# Mutating an antibody against the GORK KHA domain

The surface covered by this antibody Fv comprised a helix, the loop following it and part of the C-terminal tail of the KHA domain of GORK, an Arabidopsis thaliana potassium channel. All structures and binding changes described here were computed predictions, not experimental observations.

Target sequence: KCTVFPFHPQEAKEERSRKHGVVVWIPSNLEKLIVTAAKELGLSDGASFVLLSEDQGRITDIDMISDGHKLYMISDTTDQT

Starting antibody: VH: QVQLVQSGAEVKKPGASVKVSCKASGYSSTSFAIHWVRQAPGQGLEWVGWIHILYGIEFYAQKFRGRVTMTRDTSISTAYMELSRLRSDDTAVYYCARSNLRLSRTAFAYWGRGTLVTVSS VL: QAVLTQPPSVSGAPGQRVTISCTGSSSNIGGGYPVHWYQQLPGTAPKLLIYGNNRRPSGVPDRFSGSKSGTSASLAITGLQAEDEADYYCQSSGDRDNPIVFGGGTQLTVL

Modelled complex:
Amino acid sequence: KCTVFPFHPQEAKEERSRKHGVVVWIPSNLEKLIVTAAKELGLSDGASFVLLSEDQGRITDIDMISDGHKLYMISDTTDQT
Amino acid sequence: QVQLVQSGAEVKKPGASVKVSCKASGYSSTSFAIHWVRQAPGQGLEWVGWIHILYGIEFYAQKFRGRVTMTRDTSISTAYMELSRLRSDDTAVYYCARSNLRLSRTAFAYWGRGTLVTVSS
Amino acid sequence: QAVLTQPPSVSGAPGQRVTISCTGSSSNIGGGYPVHWYQQLPGTAPKLLIYGNNRRPSGVPDRFSGSKSGTSASLAITGLQAEDEADYYCQSSGDRDNPIVFGGGTQLTVL
Repeated sequence: KCTVFPFHPQEAKEERSRKHGVVVWIPSNLEKLIVTAAKELGLSDGASFVLLSEDQGRITDIDMISDGHKLYMISDTTDQT
Repeated sequence: QVQLVQSGAEVKKPGASVKVSCKASGYSSTSFAIHWVRQAPGQGLEWVGWIHILYGIEFYAQKFRGRVTMTRDTSISTAYMELSRLRSDDTAVYYCARSNLRLSRTAFAYWGRGTLVTVSS
Repeated sequence: QAVLTQPPSVSGAPGQRVTISCTGSSSNIGGGYPVHWYQQLPGTAPKLLIYGNNRRPSGVPDRFSGSKSGTSASLAITGLQAEDEADYYCQSSGDRDNPIVFGGGTQLTVL
């Protein structure tokens, strides 16, 4: 299992007390994890979200995720500016 | 290139259910979501929910939870929306829509022509 | 139940400029979420007109423009033409129960 938060890791001190993460089973691929987390967090359908580690590294492969991992899901699209 | 082809108009009585289909063509990939949006006569657009064609993961707007069920058949790139316990105020055109990820994940670049569902006694 | 407020109607003469507002709150437009705009001609499906606040898809003339400031967004149409007579909808993010929200729509009449 891993926990997915709907904010940037740099915002964690400010946001963690107000925005809970969701605990999800780690599936076989990264896209499925993102879509599942988007559903559980009540976000859009998962398209164009990315996952960051606590150190702000982009998670690009499901095999980079360990049990108990805290992940941070943010928008990757420039249309939000 | 992407086309969304919807099933034909339906006339239903209150209390019945309706199932509308939306077939996506023009791509070989099934890794995308189909959104459903309805529009009552003379009214605005109302988002119903989404379903992911490949993974079958779905999410419904709060108003429709308990009455809507979305399913899909990945092998034919088709999404389905079923609405149960129909009421007269469910009369609407039901659109399916999809984003173009090259533009935006949340902007619907592709729309079906709509399926009119009429609920009358 | 609209979370995004649009005027019900606007009008303008050919060649003029009109604007259509889309007012939200700090939880949607004011929270940094993009605003998209759709044109719906009578009897047709909506058509994406503006995405990401101010970007035009291929084929949309540059007389259509979008902007966003604070909790509001605006669609501007310059050089108004008869074929612009349509309904216009804004869209943005919503809350967890409704992640996609449309404005109530604006009927544009070309005089």

Antibody residues are marked HC (heavy chain) or LC (light chain), and unmarked residues belong to the target. Numbering is sequential along each chain.

At the start, HC CDR2 lay along the helix from Glu31 to Lys39, and HC His35 hydrogen-bonded to Asp45 in the loop. HC CDR3 reached Ala47 through Phe49, while LC CDR3 met the end of the helix. Each step was built on the running best and compared with it.

1. HC p.Leu103Ile altered a CDR3 leucine that grazed Asp79. Predicted affinity was essentially unchanged, and the mutation was not kept. The isoleucine made no lasting contact, suggesting a peripheral position.

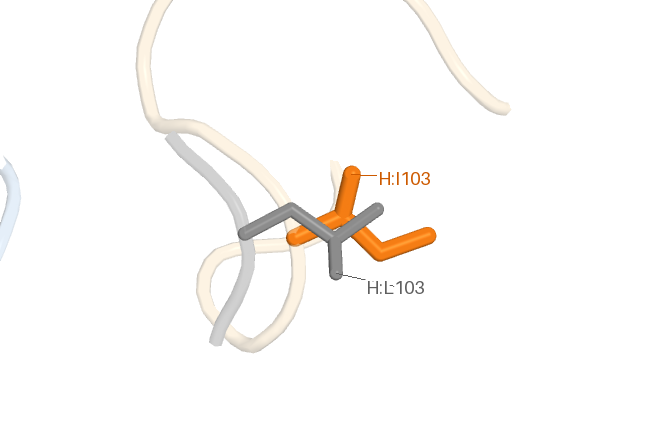
HC p.Leu103Ile, with the old side chain gray and the new one orange; target residues, otherwise blue, are too distant to appear. Each close-up shows one of several predicted models, with close polar atoms joined by dashes; the description keeps to bonds found in a majority of the models.

2. HC p.His35Tyr replaced the CDR1 histidine that hydrogen-bonded to Asp45. The variant performed about like the starting design in silico. Tyrosine bonded to the side chain and backbone of Asp45, but contacts with Thr36 and Leu41 disappeared elsewhere, perhaps cancelling any gain.

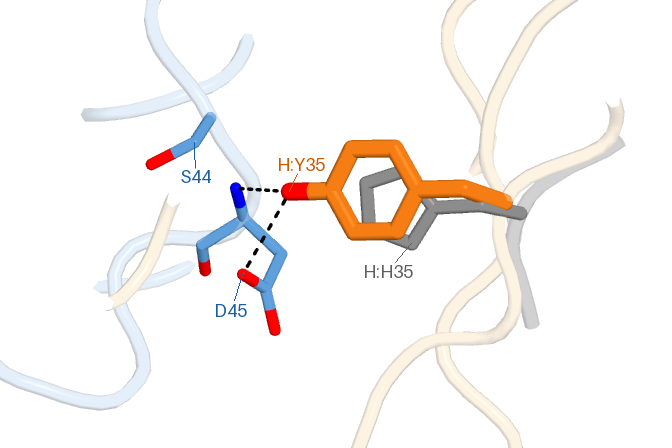
HC p.His35Tyr beside Ser44 and Asp45.

3. HC p.Trp50Met, HC p.Tyr55Thr, HC p.Arg105Met and LC p.Pro99Gln came together. The tryptophan had spanned Val35, Lys39, Ser44 and Asp45, and the tyrosine had hydrogen-bonded to Asn29 and Glu31. The arginine had bonded to Ser44 and Ser75, and the proline had rested on Leu43. Predicted affinity fell sharply, and the antibody could not be placed reliably. Stripping aromatic rings from the helix was a plausible cause, though no mutation was isolated.

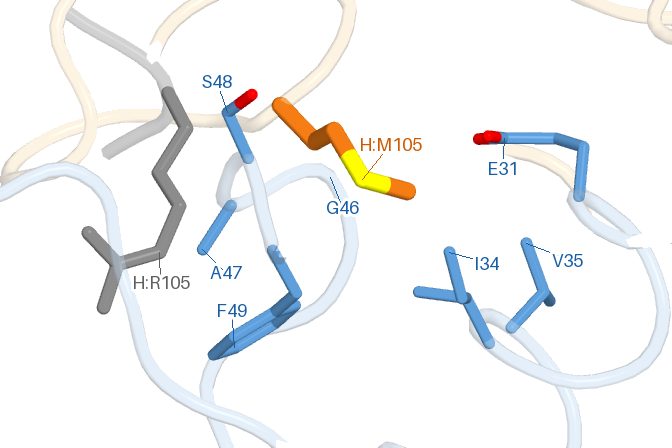
HC p.Arg105Met, with target residues including Ala47, Ser48 and Phe49.

4. HC p.Phe32Leu and HC p.Ser99Tyr changed residues without stable contacts, while LC p.Pro34His and LC p.Arg55Lys changed residues that brushed the tail. Predicted binding stayed level, so none was kept. HC Tyr99 lay against Asp45 and Ala47, and LC His34 bonded to Asp79, but lost hydrogen bonds to Glu31 and Ser75 may have offset these additions.

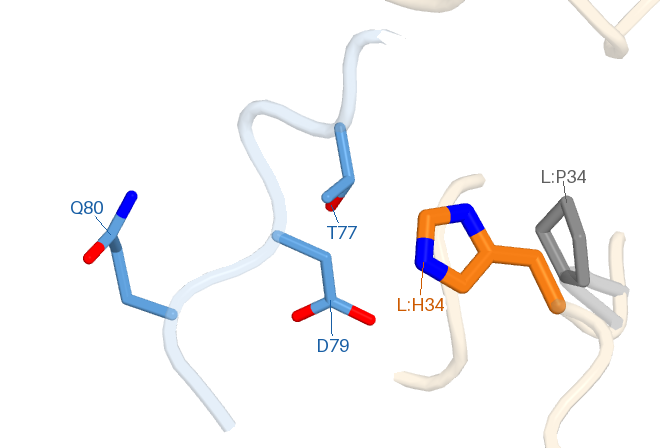
LC p.Pro34His near Thr77, Asp79 and Gln80.

5. HC p.Ala33His and HC p.Ser104His replaced an alanine seated against Asp45 and a serine that skimmed Asp79. This design was predicted to bind far worse. No dependable complex emerged, but a ring in place of the alanine's methyl group might have crowded the target loop.

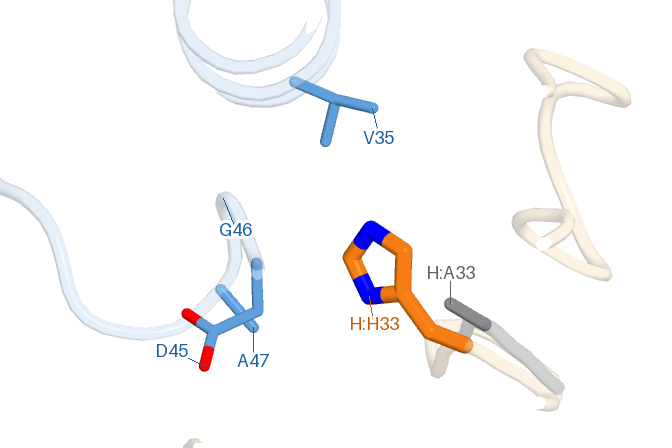
HC p.Ala33His with Val35, Asp45, Gly46 and Ala47.

6. HC p.Ser28Gly, HC p.Ser99Tyr, HC p.Thr106His and LC p.Ile100Thr were combined. Of the old residues, only HC Thr106 had reached the target, lightly, at Ser44. Predicted affinity rose, and all four entered the running best. HC Tyr99 covered Ser44, Asp45 and Ala47, while HC His106 pressed against Ser44 and hydrogen-bonded to it. These polar rings probably filled space along a loop of small residues, although the tyrosine had brought no net gain in step 4.

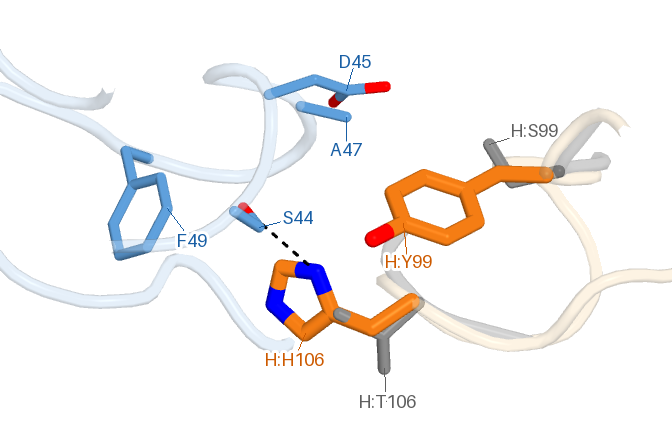
HC p.Thr106His and HC p.Ser99Tyr with Ser44, Asp45, Ala47 and Phe49.

7. HC p.Arg102Lys, HC p.His106Thr, LC p.Pro57Leu and LC p.Arg96Gly followed. HC Arg102 had grazed the tail, HC His106 had held Ser44, and LC Pro57 had no partner. LC Arg96 had touched Leu41 and bonded to the Glu40 backbone. The variant underperformed in silico. Threonine and glycine kept only faint contacts, and HC Tyr99 left Ala47. Thinner packing along the loop may have outweighed new hydrogen bonds to Leu43 and Ser44.

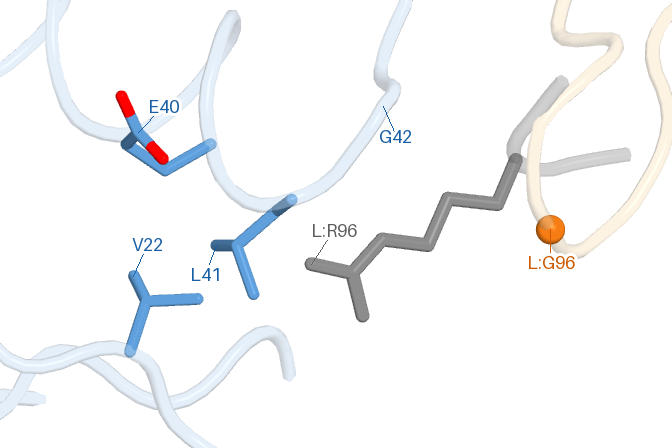
LC p.Arg96Gly near Val22, Glu40, Leu41 and Gly42.

8. HC p.Arg102Lys and HC p.His106Thr returned with LC p.Pro34Asp, at a proline then free of the target, and LC p.Arg96Lys, at the arginine holding Glu40 and Leu41. Predicted affinity fell. LC Lys96 rested on Gly42 without the backbone bond, and HC Thr106 only skimmed Ser44 and Ser48. Preserving the positive charge at LC 96 was apparently insufficient in this combination.

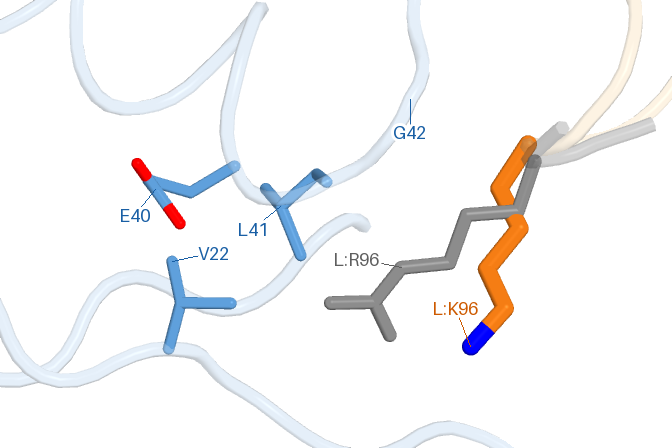
LC p.Arg96Lys with Val22, Glu40, Leu41 and Gly42.

9. HC p.Arg102Lys was paired with HC p.Ser104Arg, both at CDR3 residues that had brushed Asp79. The pair outperformed the running best in silico and was carried forward. HC Lys102 had no stable partner, whereas HC Arg104 lay against Ser48 and Gln80 and formed a salt bridge with Asp76. A long cation plausibly suited the acidic tail, but this step did not separate the two mutations.

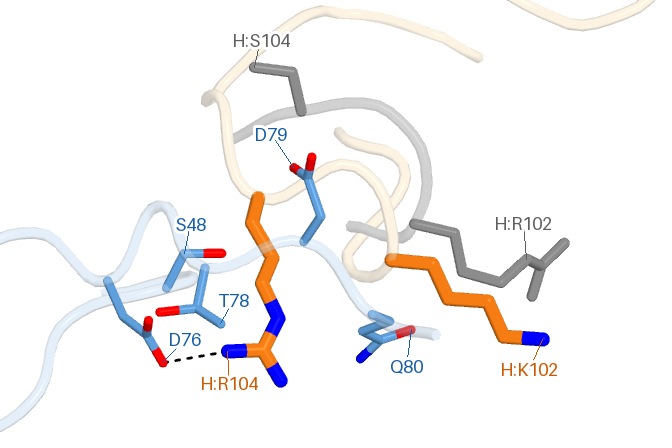
HC p.Ser104Arg and HC p.Arg102Lys near Ser48, Asp76, Asp79 and Gln80.

10. HC p.Tyr55Leu replaced the tyrosine bonded to Asn29 and Glu31, and HC p.Leu101Phe a leucine just reaching Ala47 and Ser48. The design was predicted to bind worse. HC Leu55 still lay on the helix, and the HC Phe101 backbone bonded to Ser48, but HC Tyr99 lost its packing against Ser44 and Ala47. That loss or the missing hydroxyl at HC 55 could have been responsible.

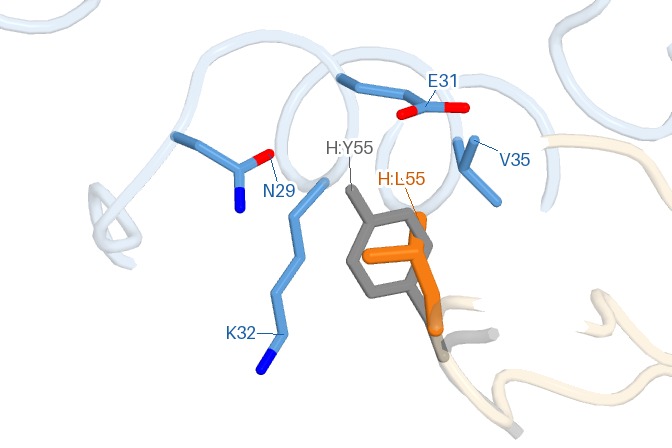
HC p.Tyr55Leu beside Asn29, Glu31, Lys32 and Val35.

11. LC p.Pro34Asp was tried alone, at a CDR1 proline with no persistent contact. Predicted affinity rose, and the aspartate joined the running best. It made no stable contact either, although HC Trp50 regained Ser44 and HC Tyr55 reached Val35. The benefit belonged to this mutation, but direct contacts did not explain it.

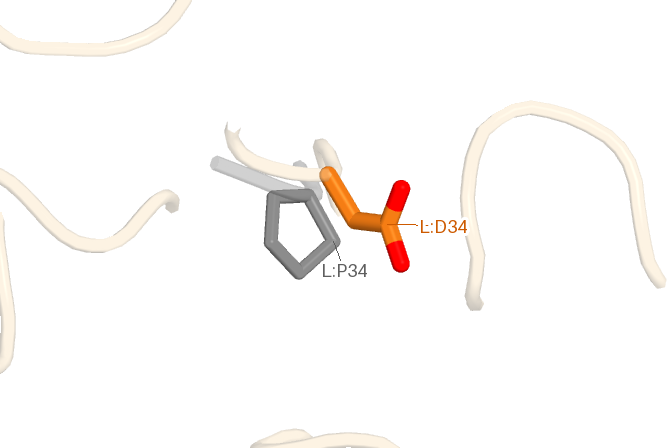
LC p.Pro34Asp, with no target residue near enough to draw.

12. HC p.His35Tyr, HC p.Leu54Arg, LC p.Ser93Asn and LC p.Asp97Thr were introduced together. The histidine had held Asp45, the leucine had grazed Glu31, the serine had no partner, and the aspartate had shared a backbone hydrogen bond with Gly42. The combination underperformed in silico. HC Tyr35 bonded to Asp45, HC Arg54 formed a salt bridge with Glu31, and LC Asn93 bonded to Ser44, but LC Thr97 let go of Gly42. New polar contacts must repay the cost of shedding water, and these may not have done so.

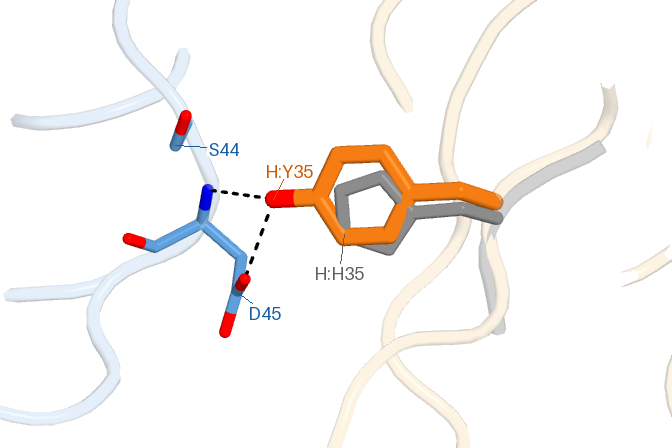
HC p.His35Tyr with Ser44 and Asp45.

13. HC p.His106Thr was combined with LC p.Arg96Ile. By then the histidine lay against Ser44 and Phe49 and bonded to the Ala47 backbone, while the arginine touched Leu41 and bonded to the His20 backbone. Predicted affinity hardly moved, and the running best stood. Threonine made only glancing contacts, but LC Ile96 met Lys19 and LC Asp95 gained a salt bridge with Arg18, possibly compensating.

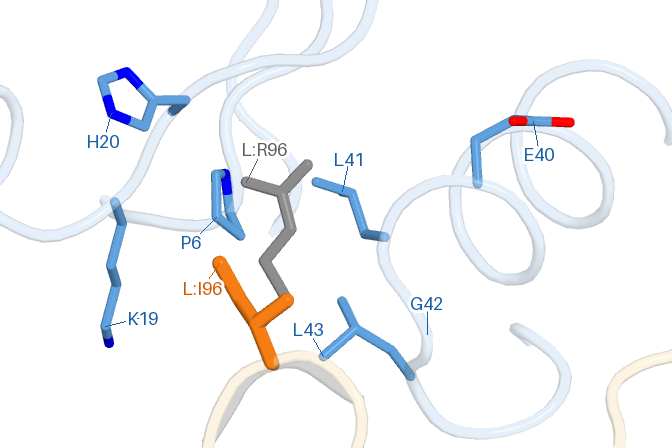
LC p.Arg96Ile, with target residues including Lys19, His20 and Leu41.

14. HC p.His106Asn alone replaced the ring that engaged Ser44, Ala47 and Phe49. Predicted affinity probably fell, though the result was uncertain. Asparagine hydrogen-bonded to Ser48 without reproducing the packing, hinting that the ring's shape mattered in this pose.

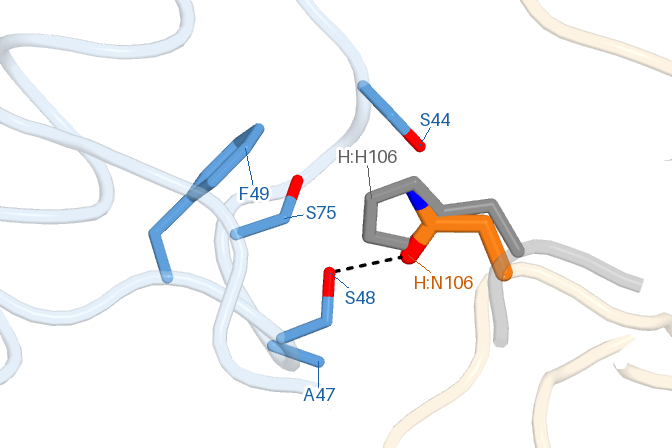
HC p.His106Asn among Ser44, Ala47, Ser48, Phe49 and Ser75.

15. HC p.Arg104Ser reverted an arginine that now only brushed Ser48 and the tail. The two designs were comparable in silico, so arginine stayed. Serine made similarly light contacts, suggesting that the arginine contributed little in this background, whatever its role in step 9.

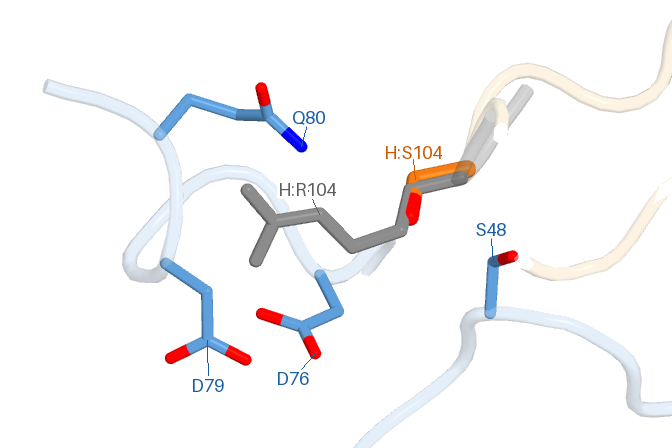
HC p.Arg104Ser near Ser48, Asp76, Asp79 and Gln80.

16. LC p.Arg96Lys and LC p.Asp97Gly changed the CDR3 residues bonded to the backbones of His20 and Gly42, respectively. Predicted binding was about the same, and neither was kept. Lysine found no stable partner and glycine merely grazed Gly42, so those hydrogen bonds appeared dispensable here.

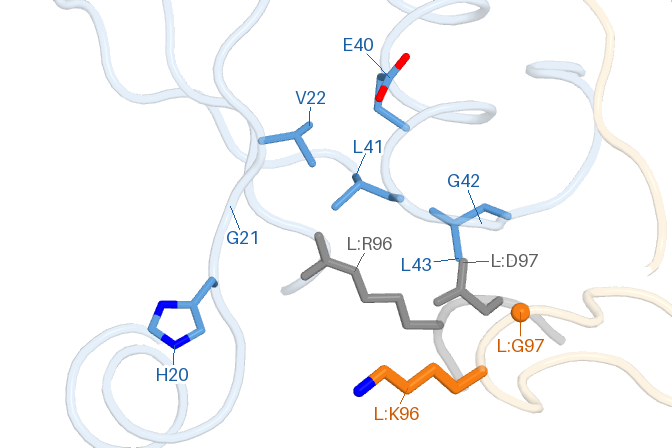
LC p.Arg96Lys and LC p.Asp97Gly, with target residues including His20, Leu41 and Gly42.

17. HC p.His106Thr and LC p.Arg96Lys replaced the histidine on the target loop and the arginine at His20 and Leu41. The pair was predicted to bind worse. Threonine retained only Ser44, and lysine skimmed Leu41 and Gly42. Since the lysine was tolerated in step 16, losing the histidine seemed the likelier cause, without the possible compensation seen in step 13.

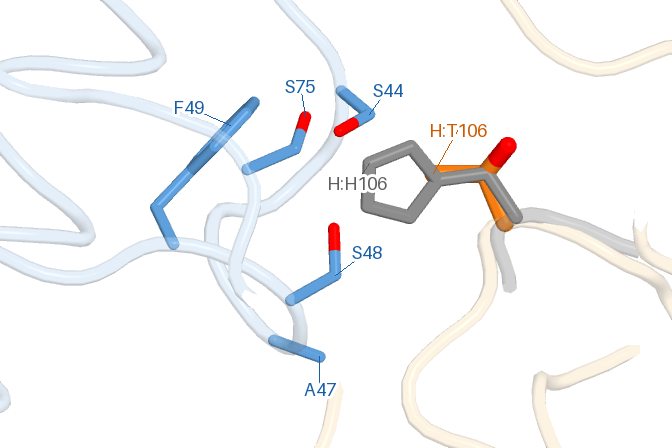
HC p.His106Thr with Ser44, Ala47, Ser48, Phe49 and Ser75.

18. HC p.Glu58Asp, HC p.Tyr99Asn, HC p.Arg105Asn and HC p.His106Ile came together. The glutamate and arginine had formed salt bridges with Lys39 and Asp79, respectively, and both rings had covered the loop around Ser44. Predicted affinity held roughly steady, leaving the running best in place. Those salt bridges and most of the rings' contacts vanished, but the antibody shifted, bringing HC Leu101 to Ser48 and Gln80 and HC Lys102 to Asp76. This alternative seating may have made up the difference.

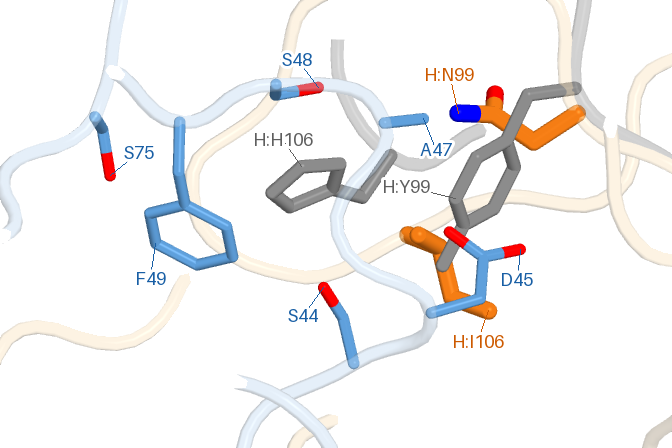
HC p.His106Ile and HC p.Tyr99Asn near Ser44, Asp45, Ala47 and Phe49.

19. HC p.Arg104Ser, LC p.Asp34His, LC p.Arg55Lys and LC p.Arg96Ile were combined. HC Arg104 had grazed the tail, LC Asp34 had no partner, LC Arg55 had formed a salt bridge with Asp79, and LC Arg96 had held His20 and Leu41. Predicted affinity fell steeply. LC His34 bonded to Asp79, LC Lys55 lost it, and LC Ile96 met Pro6 and Lys19, while the HC CDR3 rings lost some packing. Because HC Ser104 and LC Ile96 had been tolerated before, suspicion fell on LC positions 34 and 55, or on the combination.

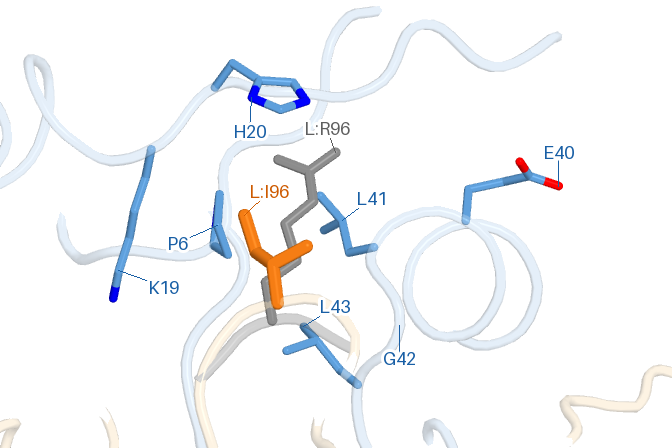
LC p.Arg96Ile, with target residues including Pro6, Lys19, His20 and Leu41.

The overall best was the design from step 11, predicted to bind far better than the start, with moderate confidence in its modelled interface. It carried HC p.Ser28Gly, HC p.Ser99Tyr, HC p.Arg102Lys, HC p.Ser104Arg, HC p.Thr106His, LC p.Pro34Asp and LC p.Ile100Thr.

Final antibody: VH: QVQLVQSGAEVKKPGASVKVSCKASGYGSTSFAIHWVRQAPGQGLEWVGWIHILYGIEFYAQKFRGRVTMTRDTSISTAYMELSRLRSDDTAVYYCARYNLKLRRHAFAYWGRGTLVTVSS VL: QAVLTQPPSVSGAPGQRVTISCTGSSSNIGGGYDVHWYQQLPGTAPKLLIYGNNRRPSGVPDRFSGSKSGTSASLAITGLQAEDEADYYCQSSGDRDNPTVFGGGTQLTVL

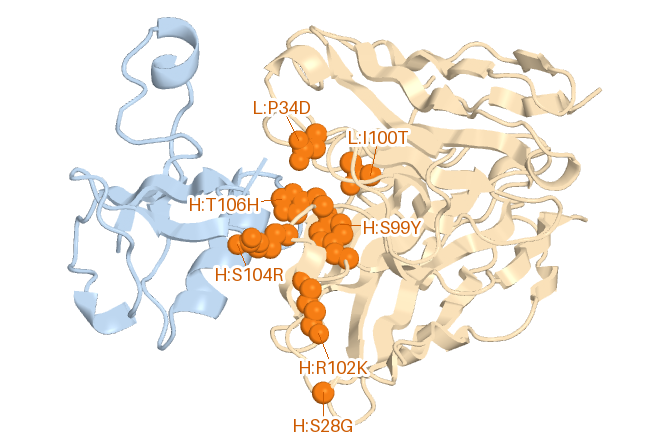
The final complex, with the target pale blue, the antibody pale orange and side chains differing from the start as orange spheres.

The predictions favored aromatic and hydrophobic cover for the helix around Val35 and Lys39, supplied by HC Trp50, HC Tyr55, HC Ile57 and HC Phe59, with the tyrosine also bonding to Asn29 and Glu31. At Asp45 they favored a small residue at HC 33 and a hydrogen-bonding ring at HC 35. Polar rings at HC 99 and HC 106 suited the stretch from Ser44 to Phe49, although a shifted pose managed without them. Aspartate was preferred to proline at LC 34 despite making no stable contact. HC Arg105 and LC Arg55 paired with Asp79 in the acidic tail, but neither salt bridge appeared indispensable, and HC 104 accepted serine as well as arginine.

The changes to avoid, judging mostly from combined mutations, were adding bulk at HC 33, removing the aromatics at HC 50 and HC 55, and giving up HC His106 without compensating contacts. Extra hydrogen bonds or salt bridges alone did not reliably raise predicted affinity.